# Editing a nanobody against a twin-arginine translocation pathway signal protein

The surface the nanobody covered combined a short helix, carrying methionine, phenylalanine and arginine, with neighbouring loops rich in charged side chains. It belonged to a twin-arginine translocation pathway signal protein from Pseudomonadota. All structures and binding changes here came from prediction and scoring, with nothing measured at the bench.

Target: MPKFVISRRQFCAVAAAAALARPLSAFAKPIQGPSSIEALLERARHALAIHGSRIARDDVIGLVDFGAPSHQPRFHIIELATGRAERVLVAHGRGSDPAHSGWLRSFSNQPGSKASSAGAYLTGALYEGQHGRSRRLIGLDESNSNAEARALVIHAADYVSPAMVTRFGKIGRSEGCLAVAAADRETVLDRLGPGRLIYVDKA

Starting nanobody: QVQLVESGGGLVRTGGSLRLSCAASGSDGVIVSVKWYRQAPGLQREWIATIYFDGSTEYASSVEGRFTGSRENEETVYLYLNNLEPEDTAVYYCEVSLMFDDDDYWGQGTQVTVSS

Backbone model:
Amino acid sequence: MPKFVISRRQFCAVAAAAALARPLSAFAKPIQGPSSIEALLERARHALAIHGSRIARDDVIGLVDFGAPSHQPRFHIIELATGRAERVLVAHGRGSDPAHSGWLRSFSNQPGSKASSAGAYLTGALYEGQHGRSRRLIGLDESNSNAEARALVIHAADYVSPAMVTRFGKIGRSEGCLAVAAADRETVLDRLGPGRLIYVDKA
Amino acid sequence: QVQLVESGGGLVRTGGSLRLSCAASGSDGVIVSVKWYRQAPGLQREWIATIYFDGSTEYASSVEGRFTGSRENEETVYLYLNNLEPEDTAVYYCEVSLMFDDDDYWGQGTQVTVSS
């Protein structure tokens, strides 16, 4: 599992690189990763403030950047005091990417959509389900208010792995759950225990 | 469309070996994973092994050390059953997940019978 450390320099260094920007580089590969992460982290901190009465632990959060393609480790586990982060692969819902392009196209909160839904999630109880050990997710925003009714969870999935990325340039899709690789499951479930924020969006 | 071919069962004496095979064919026959289950008469279906896309494996404690799963290629997975005991008598099923198909596929099962 590739792990990255997010520093204050990484959050700010993208702005300095943009000052030297070549106009045509924006078409091929925009610098969305560090800039995208900075914007999403600010939204996540805002969500912590809004939902503070429900979020018992704010030292470690999850941050899912669905603006990045599925082949990138885009589920960030961030220690807020230090800026230290781990990044893992995570699938988006098939209803969010019907063509299986590897890119999320849209969010939906609708039951039966099989789509990912954006917003703040509260991590809930751990249980043993059809996919093994899984973490329940509670939607805190109107955009994901159906998370419990849709049975959205964090779980491991066979269709998420570095080998899939190497072979296909993308991973499989869930039905809206946050599906991670089996190799990453224990780390994700342990670091994002109950009472924590996972913020899901795209910049 | 995908066609699943399951084979390799049969009758064997205690201590014997068999090789079960689970193969997907057709335009979308790229196997993501295979899960092997077995069901003895009167018992609940038991998960026994998983073979992942990268070739890594997991086993139930009841078969670890005796059964070995392997990927032959993207379309074919084997389960080697070694040192078979009468308690291994069951119908063995593979459940196949495919990269380009939204459905999981089940074989009809293959009988393994271990005589004492």
């Amino acid at each position: 599992m590739p792990k990255f450390v997010i520093s204050r320099r990484q959050f700010c260094a993208v702005a300095a690189a943009a000052a030297l920007a070549r106009p045509l580089s924006a078409f091929a590969k925009p610098i969305q990763g560090p800039s995208s992460i900075e914007a999403l982290l600010e939204r996540a901190r805002h969500a912590l403030a809004i939902h503070g009465s429900r979020i018992a632990r704010d030292d470690v959060i999850g941050l899912v950047d669905f603006g990045a393609p599925s082949h990138q480790p885009r589920f960030h586990i961030i220690e807020l005091a230090t800026g230290r982060a781990e990044r893992v692969l995570v699938a988006h819902g098939r209803g969010s990417d019907p063509a299986h392009s590897g890119w999320l196209r849209s969010f939906s909160n609708q039951p039966g959509s099989k789509a990912s839904s954006a917003g703040a999630y509260l991590t809930g109880a751990l249980y043993e389900g059809q996919h093994g050990r899984s973490r329940r997710l509670i939607g805190l925003d109107e955009s994901n208010s159906n998370a419990e009714a849709r049975a959205l969870v964090i779980h491991a999935a066979d269709y998420v792995s570095p080998a899939m990325v190497t072979r296909f340039g993308k991973i499989g899709r869930s039905e809206g759950c946050l599906a991670v690789a089996a190799a990453d499951r224990e780390t994700v479930l342990d670091r994002l225990g109950p009472g924590r924020l996972i913020y899901v969006d795209k910049a | 469309q995908v066609q699943l071919v399951e084979s390799g069962g049969g009758l064997v004496r205690t201590g014997g070996s068999l090789r079960l095979s689970c193969a997907a064919s057709g335009s979308d026959g790229v196997i993501v994973s295979v899960k092997w289950y077995r069901q003895a008469p009167g018992l609940q279906r038991e998960w026994i092994a998983t073979i992942y896309f990268d070739g890594s494996t997991e086993y139930a404690s009841s078969v670890e050390g005796r059964f070995t799963g392997s990927r032959e290629n993207e379309e074919t997975v084997y389960l080697y059953l070694n040192n078979l005991e009468p308690e291994d008598t069951a119908v063995y099923y593979c459940e196949v997940s495919l990269m380009f198909d939204d459905d999981d596929y089940w074989g009809q099962g293959t009988q393994v019978t271990v005589s004492s």

Numbering runs sequentially along each chain, without an antibody scheme. In the starting model, the binder's V30, F53, M99 and F100 gathered around target F168, while its V32, S33, K35 and Y52 met target D158. Each round was built on the running best and compared with it.

## Round 1: F53M

F53M was predicted to weaken binding greatly. The CDR2 phenylalanine had lain against A163, M164, R167 and F168 on the target helix, and with methionine the model could not place the binder confidently. A broad, rigid ring probably suited this surface better than a flexible chain. The starting design stayed.

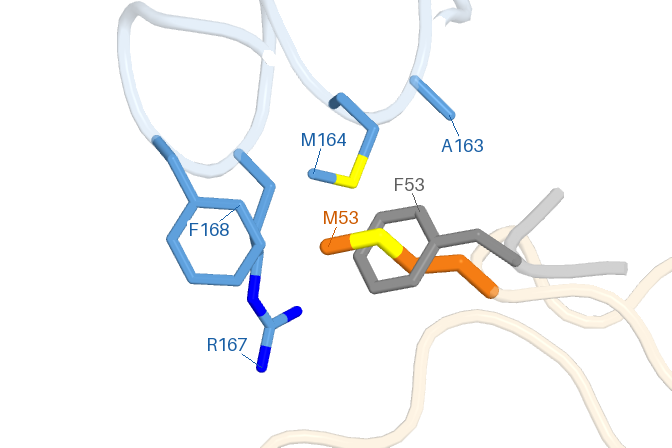
F53M beside target A163, M164, R167 and F168, with the old side chain gray, the new one orange and target residues blue. Throughout, dashed lines are the polar contacts of just the one model drawn; the text follows the consensus of the predictions, so the two can differ.

## Round 2: Y52R/M99R

Y52R/M99R was superior by the score and became the running best. In CDR2, Y52 had simply rested against target D158; arginine kept that contact, added a salt bridge and reached target A182. In CDR3, M99 had touched target H100, M164, F168 and K170, whereas R99 retained only F168. The binder shifted, bringing its F100 onto target H100 and K170. Pairing a positive charge with D158 was a plausible source of the gain, though neither edit was tested alone.

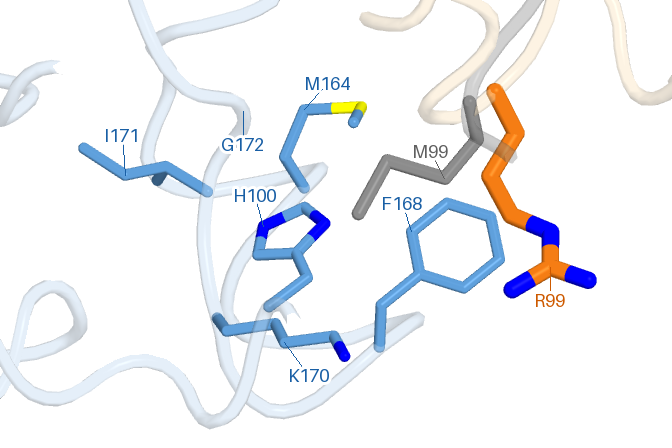
M99R with target H100, M164, F168, K170, I171 and G172.

## Round 3: V32A/S56T/F100Y

The V32A/S56T/F100Y variant was expected to be a much stronger binder, and all three edits were carried forward. The smaller A32 in CDR1 stayed on target D158 and Y159 but let go of M164. Position 56 had no lasting contact before or after. Binder F100 had leaned on target H100, M164, F168, K170 and G172; Y100 instead hydrogen-bonded to target R173, including a bond between their backbones.

The binder moved again, so that R99 reached target M164 and D101 took over from D102 in a salt bridge with target R94. This resettling of CDR3 may have mattered more than the packing given up.

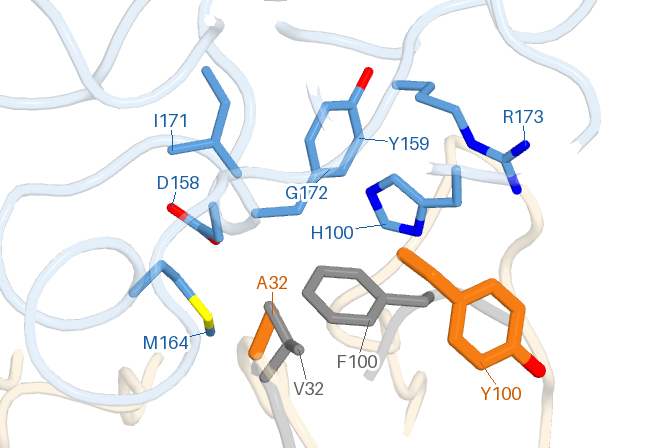
F100Y and V32A with target H100, D158, Y159, M164, I171, G172 and R173.

## Round 4: A32R

A32R was far inferior by the score and was dropped. Alanine had sat against target D158 and Y159, and arginine left no reliable binding arrangement. Although the nearby aspartate offered an opposite charge, a site that had accommodated valine and alanine probably lacked room for so long a side chain.

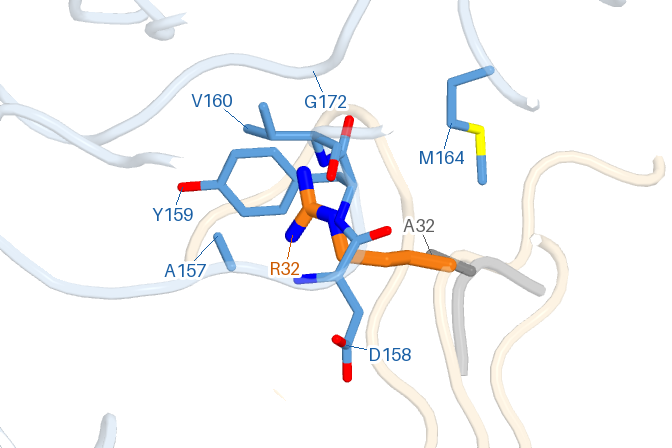
A32R laid onto the earlier design's pose, with target A157, D158, Y159, V160, M164 and G172.

## Round 5: S33K/D102W/D103Q

Together, S33K/D102W/D103Q were predicted to weaken binding severely, and the running best stood. Binder S33 had hydrogen-bonded to target D158, D102 to target Y159 and the R173 backbone, and D103 had formed a salt bridge with target R94. The variant could not be docked with confidence. Added bulk at 33 or 102, or lost acidity, could each have outweighed any relief from removing the charge of D103 near target E175.

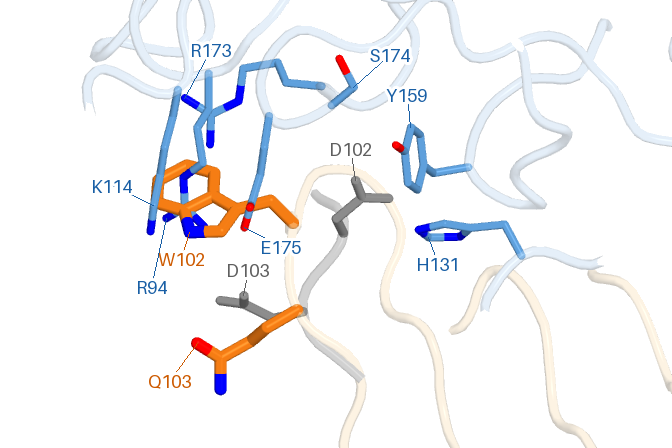
D102W and D103Q laid onto the earlier design's pose, with target R94, K114, H131, Y159, R173, S174 and E175.

## Round 6: I31N

With I31N, the nanobody was expected to be a much weaker binder, so the edit was discarded. Both residues at this CDR1 position only grazed target M164, which did not explain the drop. Elsewhere, binder F53 lost target F168, and binder D102 came near the similarly charged target E175. Isoleucine may have supported the loops from within the nanobody.

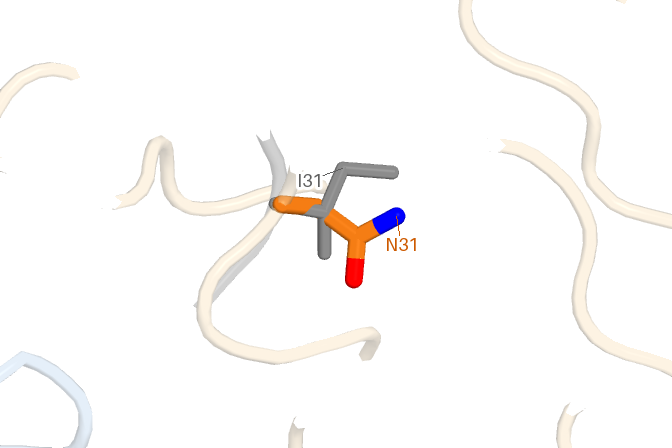
I31N, with no target residue close enough to be drawn.

## Round 7: D104T

D104T was predicted to strengthen binding greatly and joined the running best. Neither residue at this CDR3 position held a contact with the target. The one change, binder D102 approaching target E175, looked unfavorable, so the contacts did not account for the gain. Removing a charge from four consecutive aspartates may have eased repulsion within the loop.

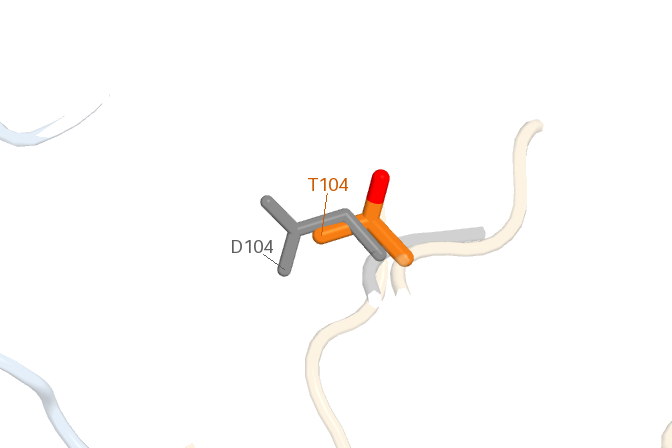
D104T, with no target residue near enough to be shown.

## Round 8: Y100F

Reverting the tyrosine with Y100F left a design far inferior by the score, and Y100 was kept. Phenylalanine returned to target H100, F168 and K170, but the backbone hydrogen bond to target R173 disappeared, and binder D101 no longer packed against target R94. This isolated the value of the hydroxyl group. Since the lost bond joined two backbones, the hydroxyl presumably acted indirectly, by influencing where the loop settled.

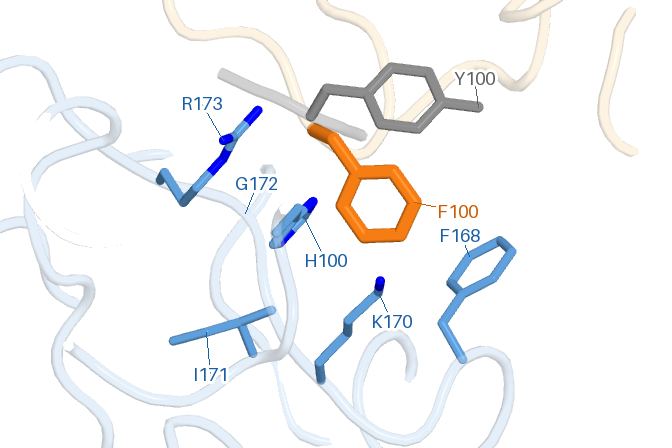
Y100F with target H100, F168, K170, I171, G172 and R173.

## Round 9: D28I/G29S/R99Y

The D28I/G29S/R99Y design was expected to be a weaker binder and was set aside. CDR1 positions 28 and 29 had no persistent target contact in either form. R99 had lain on target M164 and F168, while Y99 exchanged M164 for target H100. Binder Y100 and D102 gained hydrogen bonds involving target R173, and D102 moved clear of target E175, but binder F53 lost target F168. A looser hold on the helix may have outweighed those gains.

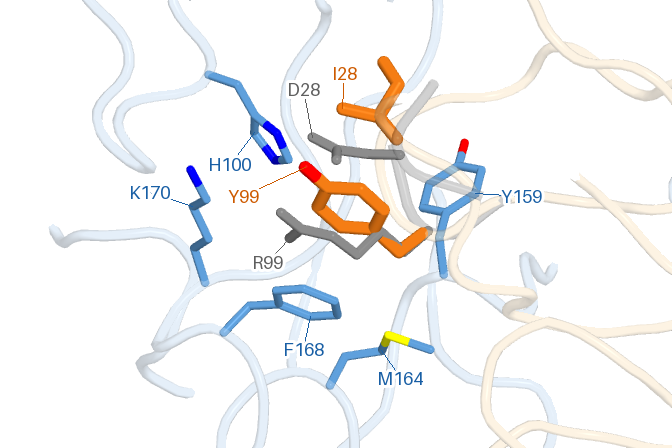
R99Y and D28I with target H100, Y159, M164, F168 and K170.

## Round 10: S33I/T50S/Y100W

By the score, S33I/T50S/Y100W was far inferior, and none of it was retained. Binder S33 had hydrogen-bonded to target D158, T50 in CDR2 had brushed the same residue, and Y100 had bonded to the target R173 backbone. No dependable complex emerged. Isoleucine could not supply serine's hydrogen bond, and tryptophan was larger than tyrosine and lacked its hydroxyl; either might have been responsible.

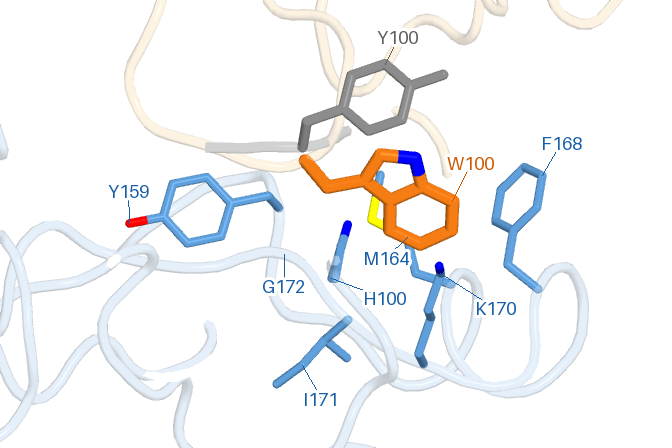
Y100W with target H100, Y159, M164, F168, K170, I171 and G172.

## Round 11: A32T/R99L/D102N

A32T/R99L/D102N was predicted to weaken binding sharply, leaving the running best unchanged. The edits replaced the binder's alanine on target D158 and Y159, its arginine on target M164 and F168, and its aspartate hydrogen-bonded to target Y159. The variant's placement was too uncertain to read new contacts. Asparagine removed a charge near target E175, but any benefit was evidently insufficient in this combination.

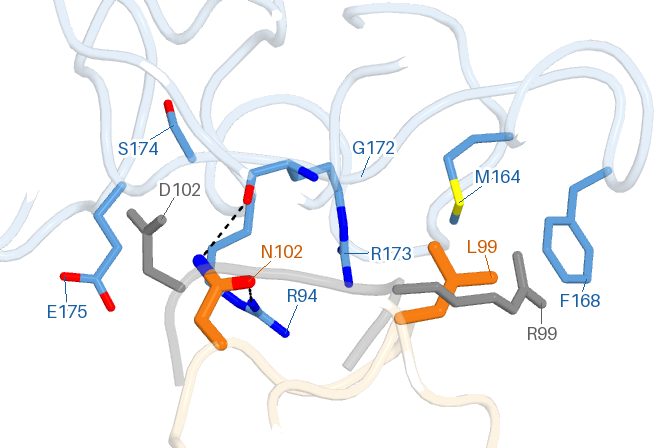
D102N and R99L with target R94, M164, F168, G172, R173, S174 and E175.

## Round 12: S33N/R99H/D101E

S33N/R99H/D101E gave what was expected to be a far weaker binder, and it was not kept. Much of the chemistry survived: N33 still hydrogen-bonded to target D158, H99 still met target M164 and F168, and E101 kept the salt bridge to target R94, though not the packing. Binder S97 even gained a hydrogen bond to D158. However, binder A32 lost target Y159 and R52 stopped packing against D158, suggesting that the longer side chains at 33 or 101 had disturbed a close fit.

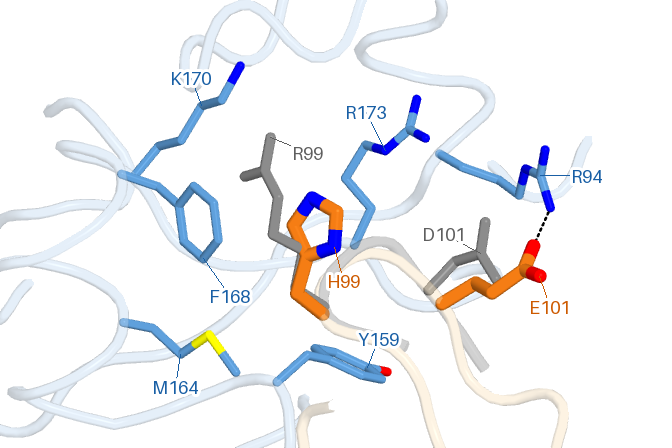
R99H and D101E with target R94, Y159, M164, F168, K170 and R173.

## Round 13: D54N/Y100L/D101I

The combination D54N/Y100L/D101I was far inferior by the score and was abandoned. D54 in CDR2 had only skimmed target A163, but binder Y100 and D101 had tied CDR3 to target R173 and R94. The model found no convincing position for the variant. Putting aliphatic side chains at both of these polar anchor points seemed a likelier cause than the edit at 54.

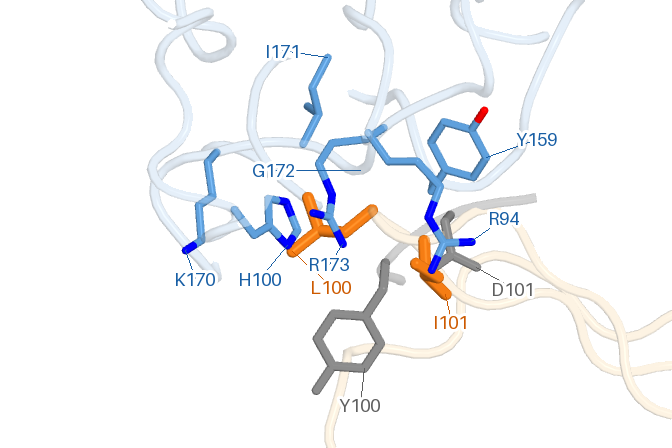
D101I and Y100L laid onto the earlier design's pose, with target R94, H100, Y159, K170, I171, G172 and R173.

## Round 14: R99F/D101G

R99F/D101G was predicted to weaken binding greatly and went no further. F99 kept arginine's contacts with target M164 and F168 and spread onto target H100, K170, I171 and G172. Glycine gave up the salt bridge to target R94, only brushing R94, Y159 and R173. Binder Y100 and D102 picked up packing on target H100 and E175, respectively, but Y100 lost its backbone bond to R173 and D103 its salt bridge to R94. Broader packing apparently could not replace those polar links.

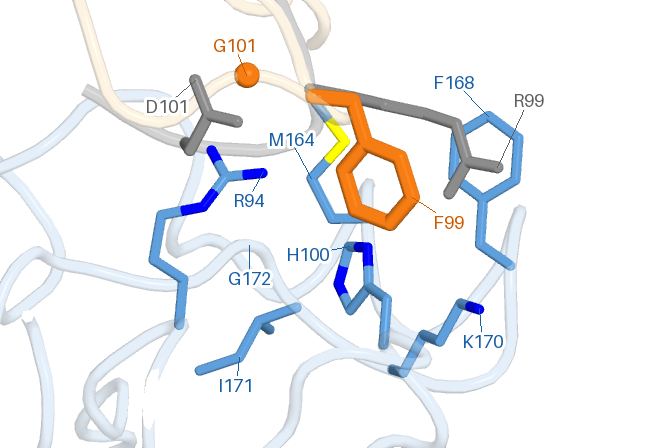
R99F and D101G with target R94, H100, M164, F168, K170, I171 and G172.

## Round 15: F53L/L98K

The F53L/L98K nanobody was expected to be a much weaker binder, so the running best remained. Binder F53 had covered the target helix, while L98 in CDR3 had made only glancing contact with target Y159. No trustworthy complex was obtained. The result was consistent with position 53 needing its ring, as in round 1, although the new lysine could also have contributed.

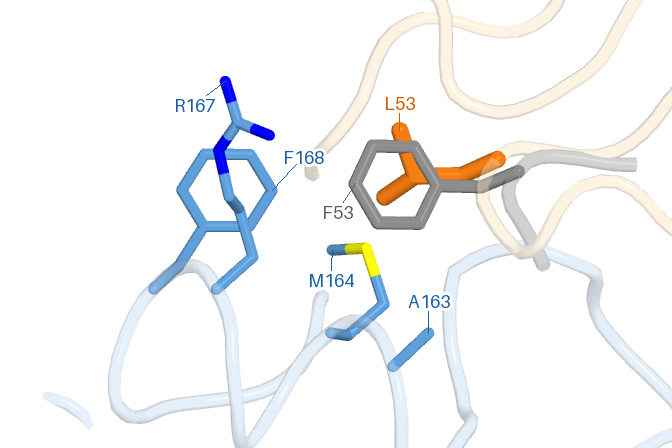
F53L with target A163, M164, R167 and F168.

## The overall best and what the target wants

The overall best came from round 7 and carried V32A/Y52R/S56T/M99R/F100Y/D104T. It was far superior to the start by the score, with a confidently modelled interface.

Final nanobody: QVQLVESGGGLVRTGGSLRLSCAASGSDGVIASVKWYRQAPGLQREWIATIRFDGTTEYASSVEGRFTGSRENEETVYLYLNNLEPEDTAVYYCEVSLRYDDDTYWGQGTQVTVSS

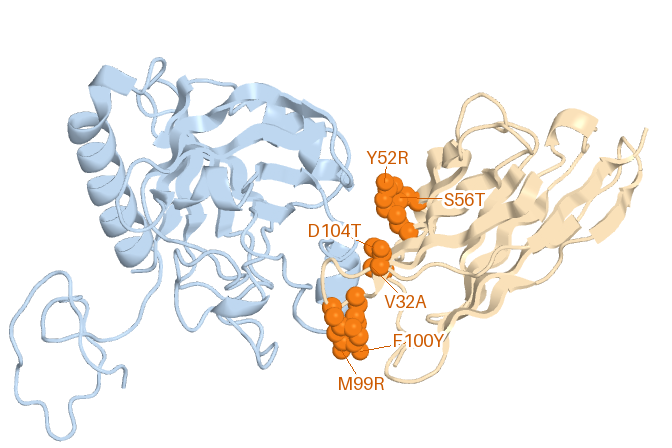
The whole final complex, with the target pale blue, the binder pale orange and side chains that differ from the start as orange spheres.

Against the target helix, the predictions favored phenylalanine at binder position 53, flanked by V30 on target F168, R99 on target M164 and F168, and framework E74 paired with target R167. Around target D158 and Y159, they favored a small residue at 32, serine's hydrogen bond at 33 and arginine's charge at 52. In CDR3, they favored tyrosine at 100, bonded through its backbone to target R173, followed by aspartates at 101 and 103 for target R94 and at 102 for target Y159. Several of these preferences rested on combined edits or unchanged positions, and so were less certain.

Residues with little or no contact mattered too: the predictions preferred isoleucine to asparagine at binder position 31, and threonine to aspartate at 104. They argued against bulk at 32, losing the ring at 53 or the hydroxyl at 100, and trading CDR3's polar links to target R94 and R173 for more hydrophobic packing.